Shaping a nanobody to a BrnT family toxin

The surface of this BrnT family toxin from Gemmatimonadota posed a problem of mixed chemistry, with charged and nonpolar side chains close together. A binder had to bury the nonpolar groups without leaving charges or backbone polar groups stripped of water and unpaired.

Target sequence: MAILPDYFPDLEGFQWDAGNQAKNWDGHQVASGEIEQSFFNRPVIVAADRKHSRVEARHYLLGRSNEGRELTITFTIRGRLIRPIMARPMSRRERREYAQRKAVEAEGT

Starting nanobody: QVQLQESGGGLVQAGGSLRLSCAASGSIPGLNLMGWYRQAPGKQRELVAAILGAGLKHYANSVKGRFTISRDNAANTVYLQMNSLKPEDTAVYYCNVLQLDLRASNEDYWGQGTQVTVSS

The predicted pose of the binder on its target:
């Protein structure tokens, strides 16, 4: 019994506008490019953000930029677009979890 | 329990083209990052190209403009069109599906690999 859909619709891109672009840069100096890169650089961990999902389903992603910056990204899906809501450096706990996933993936290659 | 079947590898002269296919069996629910990785002897496996959903594509800098990733969701298949091949592209190419389960866990599936050899 899924609280969230089992899969996303066919996604076309990212949704950026004045409401979300400057916020991530000003608060944590995370560029929109770094956020987008994080969806493609392994490892990637995605989970539901149940704490903030009452009105609109929210998700978080642990990933990294092309230059290796380890980021936590909160996002939602609007139509066929990924809409980032917030991005910040990973916490110590998140970095530990992410490092464990990196070690597992390195052994599997 | 997804199984991946790669095809399309082989020997080709520099400047030539190959098309790799990866057919996935079974259901792949959730957010799916599908793609191709390659590993040359003595090197770490590296990302070549990935596709998220039907239209979000990402390429390694070394293949941009030469390789194209695409996906046929109805056939559960991902493709890699490789044009203008160079000897440096010689590697074992692996299909990967990372199923991003939004509820708890991520499932990671790899093919067995297909050899691409580019002769000069």
């Amino acid at each position: 019994m899924a609280i969230l859909p089992d899969y996303f619709p066919d996604l076309e891109g990212f949704q950026w506008d004045a409401g979300n672009q400057a916020k991530n840069w000003d608060g944590h100096q995370v560029a929109s490019g770094e956020i987008e890169q994080s969806f493609f650089n392994r490892p990637v961990i995605v989970a539901a953000d149940r704490k903030h999902s009452r009105v609109e389903a929210r998700h978080y992603l642990l990933g990294r930029s092309n230059e290796g910056r380890e980021l936590t990204i909160t996002f939602t899906i609007r139509g066929r677009l990924i809409r980032p809501i917030m991005a910040r450096p990973m916490s110590r706990r998140e970095r530990r979890e992410y490092a464990q996933r990196k070690a597992v993936e390195a052994e599997g290659t | 329990q997804v199984q991946l079947q790669e095809s399309g590898g082989g020997l080709v002269q520099a400047g030539g083209s190959l098309r790799l296919s990866c057919a996935a069996s079974g259901s792949i629910p959730g957010l799916n990052l599908m793609g191709w990785y390659r590993q040359a002897p003595g090197k770490q496996r590296e990302l070549v190209a990935a596709i998220l959903g039907a239209g979000l594509k990402h390429y390694a800098n070394s293949v941009k403009g030469r390789f194209t990733i695409s996906r046929d969701n109805a056939a559960n298949t991902v493709y890699l069109q490789m044009n203008s091949l160079k000897p440096e592209d010689t590697a074992v190419y692996y299909c990967n599906v990372l199923q991003l389960d939004l509820r708890a866990s991520n499932e990671d599936y790899w093919g067995q690999g297909t050899q691409v050899t580019v002769s000069s």

All structures and effects on binding described here came from prediction, and none was measured at the bench. Positions run sequentially along each chain, without antibody numbering. Each mutant was built on, and compared with, the best design so far, called the baseline. The first baseline was the starting nanobody, which the model could not place reliably on the target.

The first mutant changed L to K at position 33 in CDR1 and D to H at position 108 in CDR3, and ranked lower. Neither it nor its parent had a dependable pose, so no contacts could explain the result.

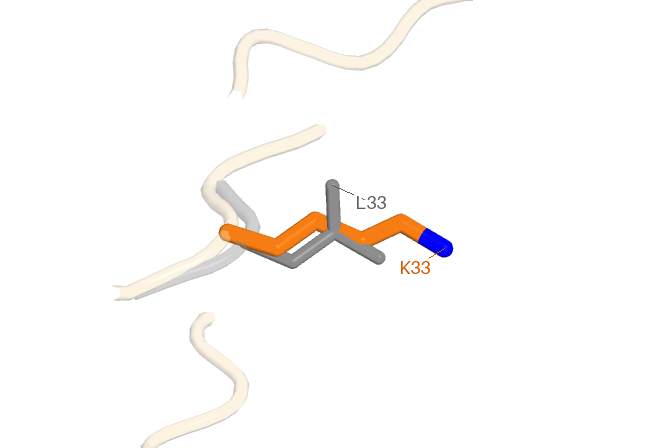
L to K at binder position 33, with no target residue near enough to draw; close-ups show old side chains gray, new ones orange and target residues blue. Each close-up shows one of several predicted models, with close polar atoms joined by dashes; the text counts only contacts that most of the models share.

For N to D at position 106 with D to M at position 108, the predicted effect was negative. Shifting an acid along CDR3 left the placement uncertain and the cause unclear.

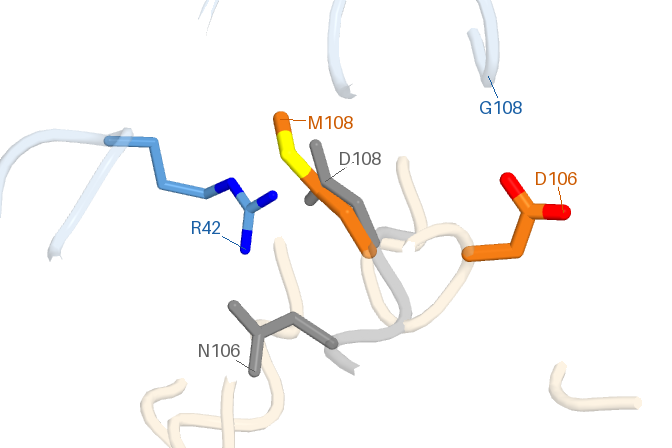
The mutations at binder positions 106 and 108, with target R42 and G108.

With L to S at position 31 and L to A at position 56, the modelled interface improved greatly. A defined pose appeared, with binder S31 against target L11 and the backbone of binder A56, in CDR2, hydrogen-bonded to that of target E12. Smaller side chains may have let the loops approach more closely, though neither mutation was tested alone. Both were carried forward.

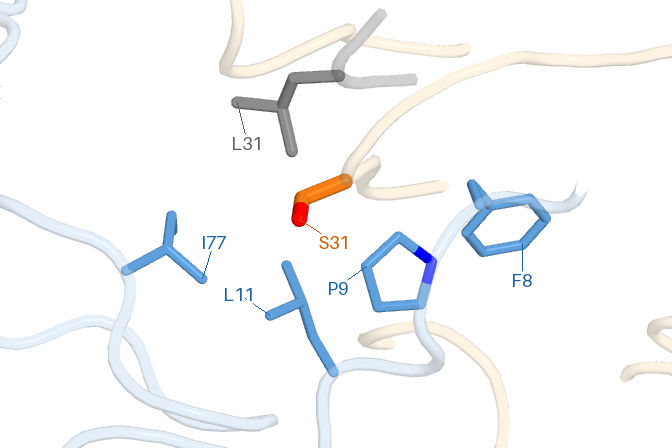
L to S at binder position 31, with target F8, P9 and L11.

Changing I to Y at position 28, G to M at position 30 and L to Y at position 52 ranked far lower. The first two had only grazed target F8, while binder L52 had rested on target L11, G13 and F40. The pose became unreliable, possibly through crowding.

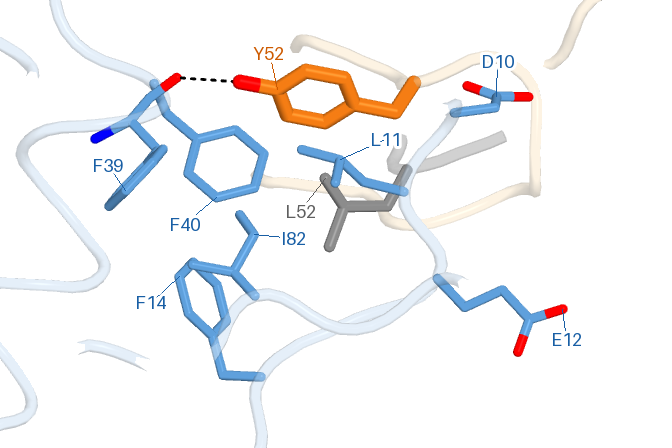
L to Y at binder position 52, with target L11, E12 and F40.

The predicted effect of L to E at position 52 and D to H at position 101 was strongly negative, and no clear pose survived. Binder D101 had merely brushed target H59. Putting a charge on the nonpolar patch under position 52 seemed the likelier cost.

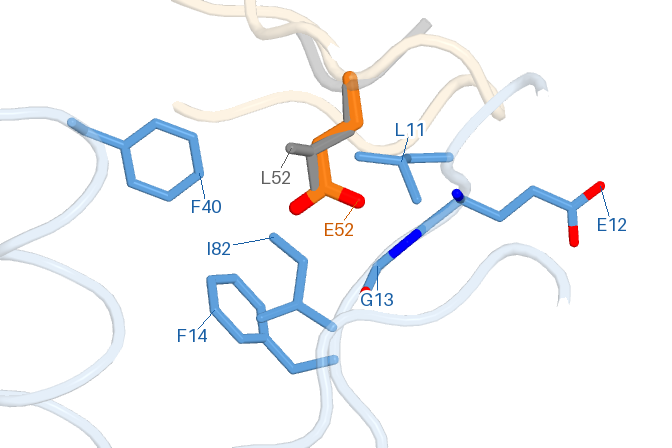
L to E at binder position 52, with target L11, G13 and F40.

H to Y at position 58 with N to Q at position 96 ranked much lower. Binder H58 had leaned on target F40, and binder N96 had hydrogen-bonded to target R42. Both replacements were longer and may have spoiled that spacing, as the placement became uncertain.

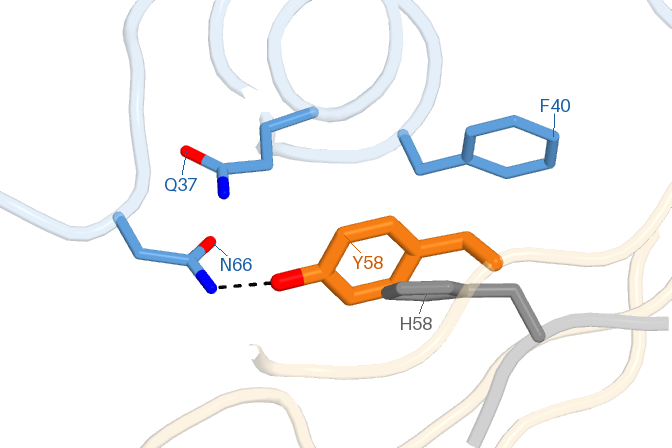
H to Y at binder position 58, with target Q37, F40 and N66.

After P to V at position 29 and H to V at position 58, the modelled interface deteriorated sharply and lost its defined pose. Binder P29 had no lasting contact but may have shaped CDR1, and a branched valine may have covered target F40 less well than a flat histidine.

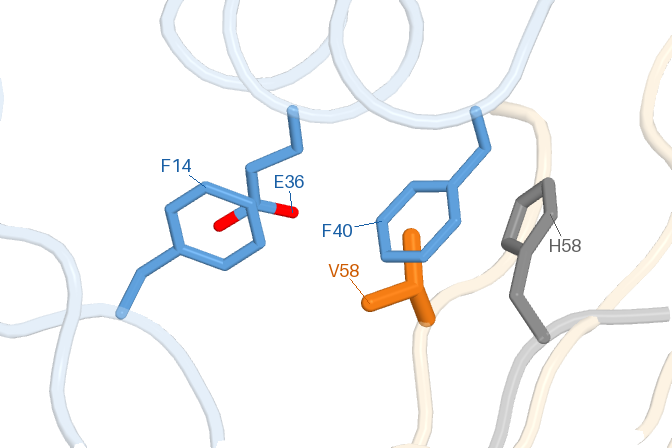
H to V at binder position 58, with target F14, E36 and F40.

A mutant with G to E at position 30, S to E at position 31 and D to L at position 108 ranked far lower. It removed an acid near target E105, but added acids where CDR1 had met target F8, P9 and L11. Repulsion from the neighbouring target D10 may have helped unsettle the pose.

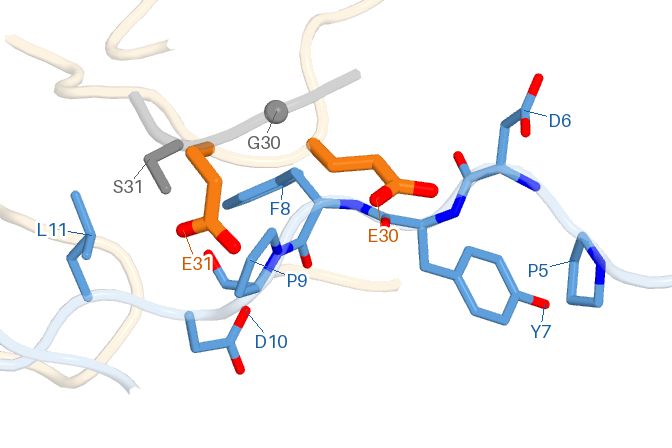
Glutamates at binder positions 30 and 31, with target P5 through L11.

For S to W at position 31, L to Q at position 52 and N to D at position 96, the predicted effect was heavily negative. An acid might have suited target R42, but the mutant also put bulk and polarity where binder S31 and L52 had met target L11. No reliable pose remained to separate these effects.

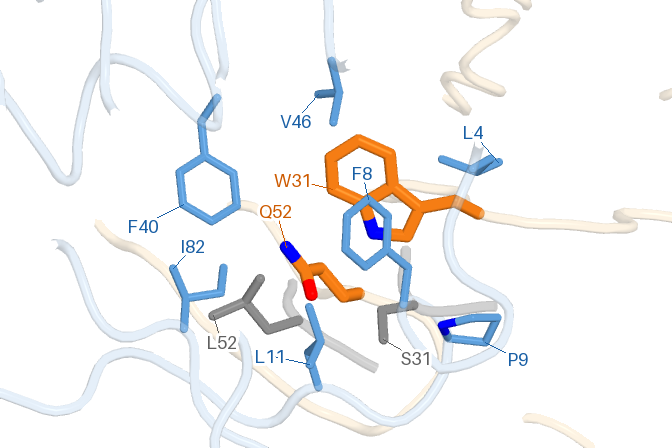
The mutations at binder positions 31 and 52, with target F8, L11 and F40.

L to P at position 52 with L to F at position 98 ranked lower, and the pose shifted. Binder F98 gave up target V44, kept R42 and reached L11, F39 and F40, while binder P52 only skimmed target E12 and G13. Hydrogen bonds from binder Y37 to target R42 and binder A56 to target E12 disappeared, perhaps outweighing the new packing.

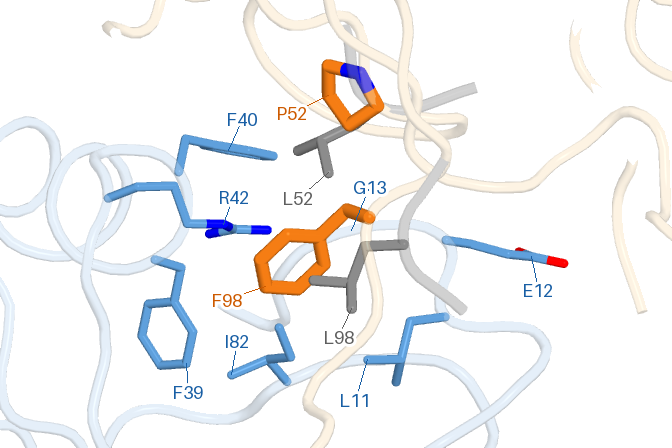
The mutations at binder positions 52 and 98, with target L11, F40 and R42.

The modelled interface deteriorated with P to E at position 29 and G to R at position 53. Binder E29 reached target Y7, and binder R53 made a salt bridge to target D10 where glycine had just touched target L11. Contacts from binder S31, L52 and A56 to target L11, G13 and E12, respectively, were lost. An exposed salt bridge competes with water and may have offered little compensation.

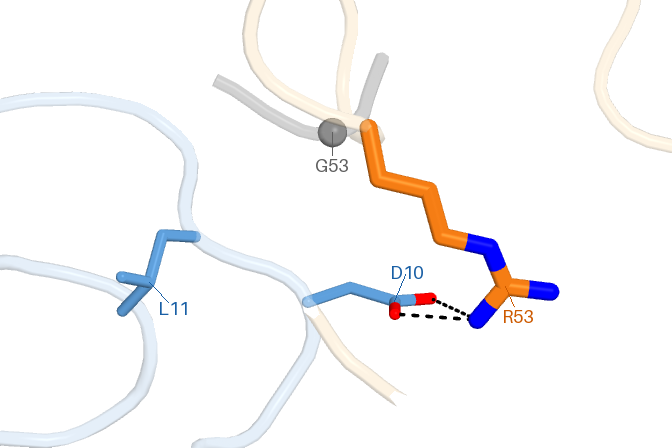
G to R at binder position 53, with target D10 and L11.

K to T at position 57, D to Y at position 101 and L to V at position 102 together ranked higher. Position 57 stayed out of steady contact. Binder Y101 traded a faint touch on target H59 for packing against target P5 and Y7. Binder V102 left target A47 for D6, Y7, F8 and H59, making a backbone hydrogen bond with D6. The contacts lost in the previous mutant went here too, so they were evidently dispensable, and a fuller grip on the target's N-terminal loop plausibly made the difference. All three mutations entered the baseline.

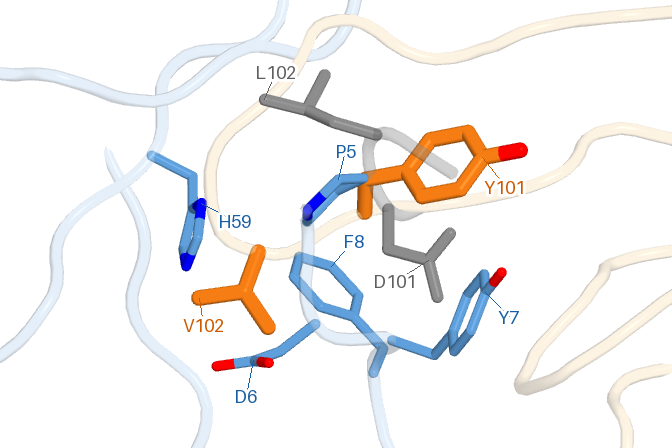
The mutations at binder positions 101 and 102, with target P5 through F8 and H59.

The predicted effect of L to V at position 33, L to R at position 98 and R to N at position 103 was strongly negative, leaving no trustworthy pose. The binder's leucines had covered target F40, R42 and V44, and its R103 had paired with target D6. An arginine facing target R42 was a plausible source of repulsion.

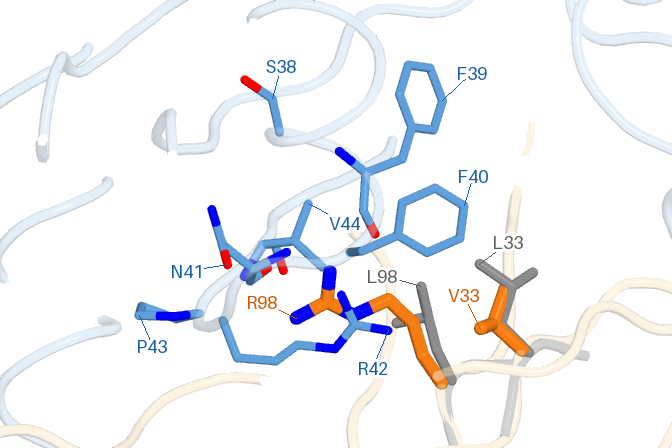
The mutations at binder positions 33 and 98, with target F40, R42 and V44.

H to N at position 58 with R to N at position 103 ranked about level. Binder N58 still lay on target F40. Binder N103 lost the salt bridge to target D6 and the hydrogen bond to the target R50 backbone, suggesting that neither was essential. The baseline stayed.

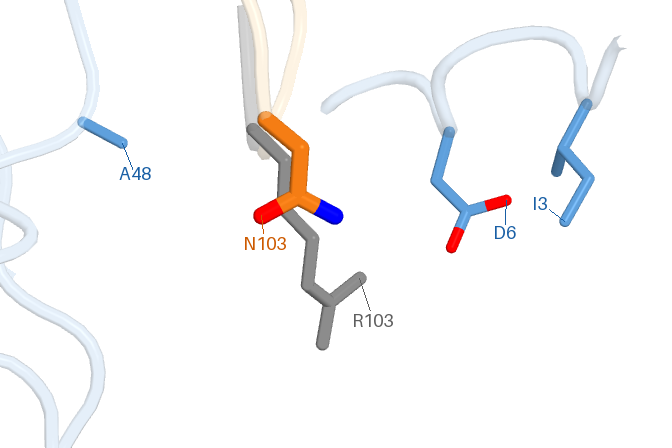
R to N at binder position 103, with target I3, D6 and A48.

With S to F at position 31 and H to N at position 58, the modelled interface deteriorated greatly. Binder S31 had hydrogen-bonded to the backbone of target F8 and P9. Its replacement packed on target F8 and L11 without those bonds, and CDR3 lost contact with target P5, V44 and I45 as the pose moved. Binder N58 kept target F40 and had just been tolerated, so suspicion fell on the phenylalanine.

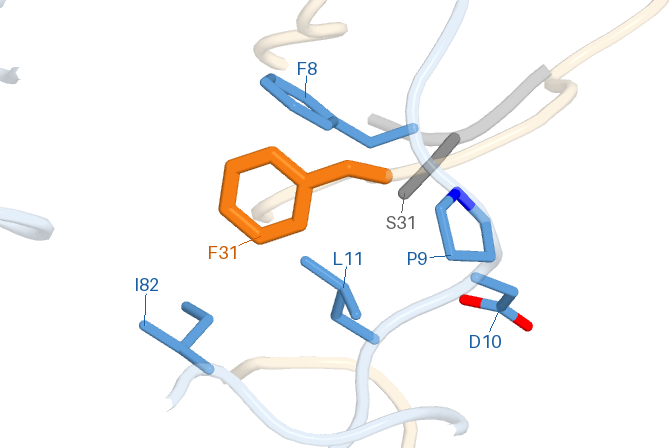
S to F at binder position 31, with target F8 through L11.

For G to S at position 30, H to N at position 58 and R to N at position 103, the predicted effect was roughly neutral. Position 30 remained peripheral and binder N58 stayed on target F40. In a shifted pose, binder N103 hydrogen-bonded to the backbone of target V46 and A48, perhaps offsetting lost CDR1 contacts with target Y7 and P9. These mutations were not kept.

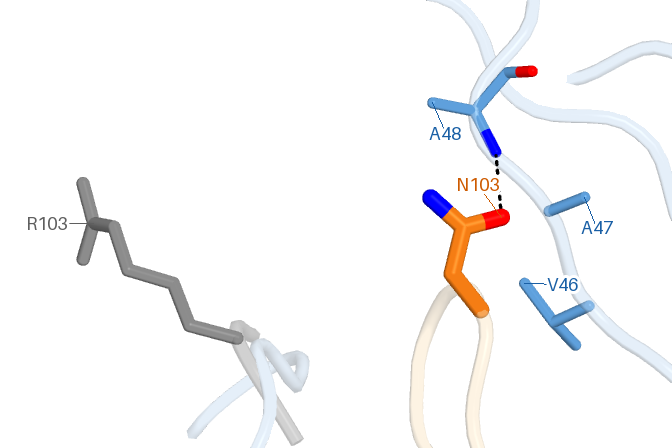
R to N at binder position 103, with target V46, A47 and A48.

P to I at position 29, L to V at position 100 and S to T at position 105 ranked far lower, without a settled pose. Binder P29 had lain on target Y7, L100 had spanned target F8 and V46, and S105 had brushed target V46 and A47. Valine may have been too short for that span, although every replacement added branching beside the backbone.

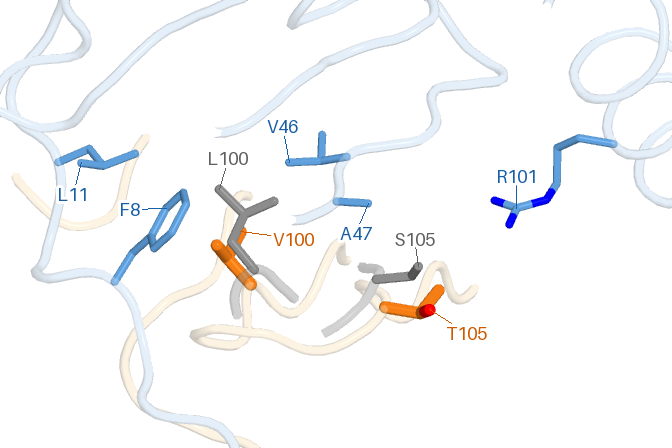
The mutations at binder positions 100 and 105, with target F8, V46 and A47.

G to S at position 30, S to F at position 31 and L to R at position 98 had a strongly negative predicted effect. Binder S30 had been tolerated before, so the loss of a defined pose more likely reflected bulk beside target F8 and P9, positive charge beside target R42, or both.

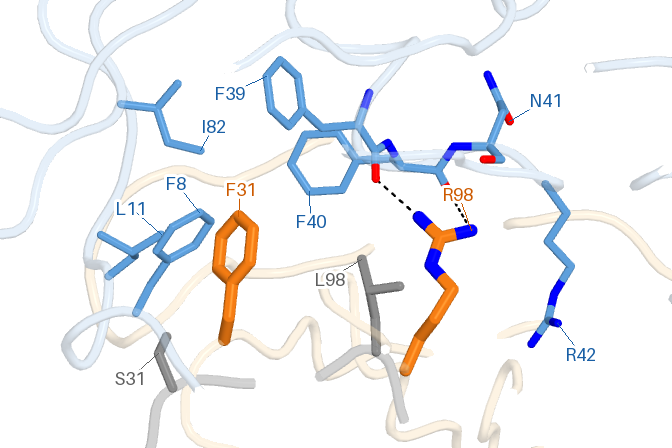
The mutations at binder positions 31 and 98, with target F8, L11 and R42.

The best design overall combined L to S at position 31, L to A at position 56, K to T at position 57, D to Y at position 101 and L to V at position 102. It ranked far higher than the start, with moderate confidence in its predicted interface.

Final nanobody: QVQLQESGGGLVQAGGSLRLSCAASGSIPGSNLMGWYRQAPGKQRELVAAILGAGATHYANSVKGRFTISRDNAANTVYLQMNSLKPEDTAVYYCNVLQLYVRASNEDYWGQGTQVTVSS

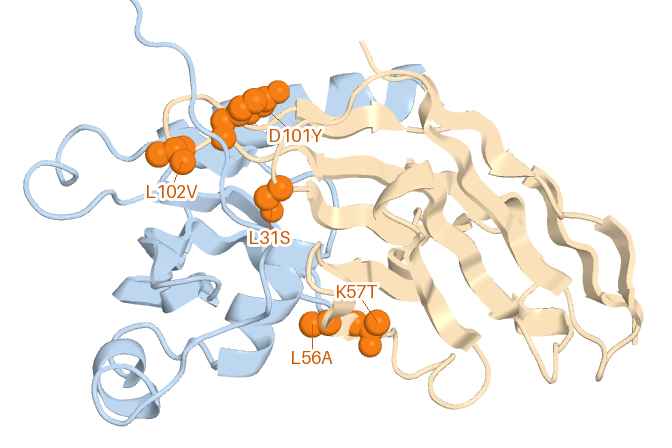
The final complex, with the target pale blue, the binder pale orange and side chains that differ from the start as orange spheres.

The predictions favored a binder that gripped the target's N-terminal loop from P5 to E12 while covering F40, R42 and the strand around V46. On the binder, that meant a small polar residue at position 31, and an aromatic at 101 beside a compact nonpolar residue at 102. Leucines at 33, 52, 98 and 100 supplied the nonpolar cover, Y37 and N96 hydrogen-bonded to target R42, and N106 paired with the strand's backbone. Positions 58 and 103 accepted asparagine together. Because mutations came in groups, these preferences remain inferences. The predictions argued against bulk or acid at binder position 31, replacing the leucine at 52, arginine or phenylalanine at 98, and shortening the leucines at 33 and 100.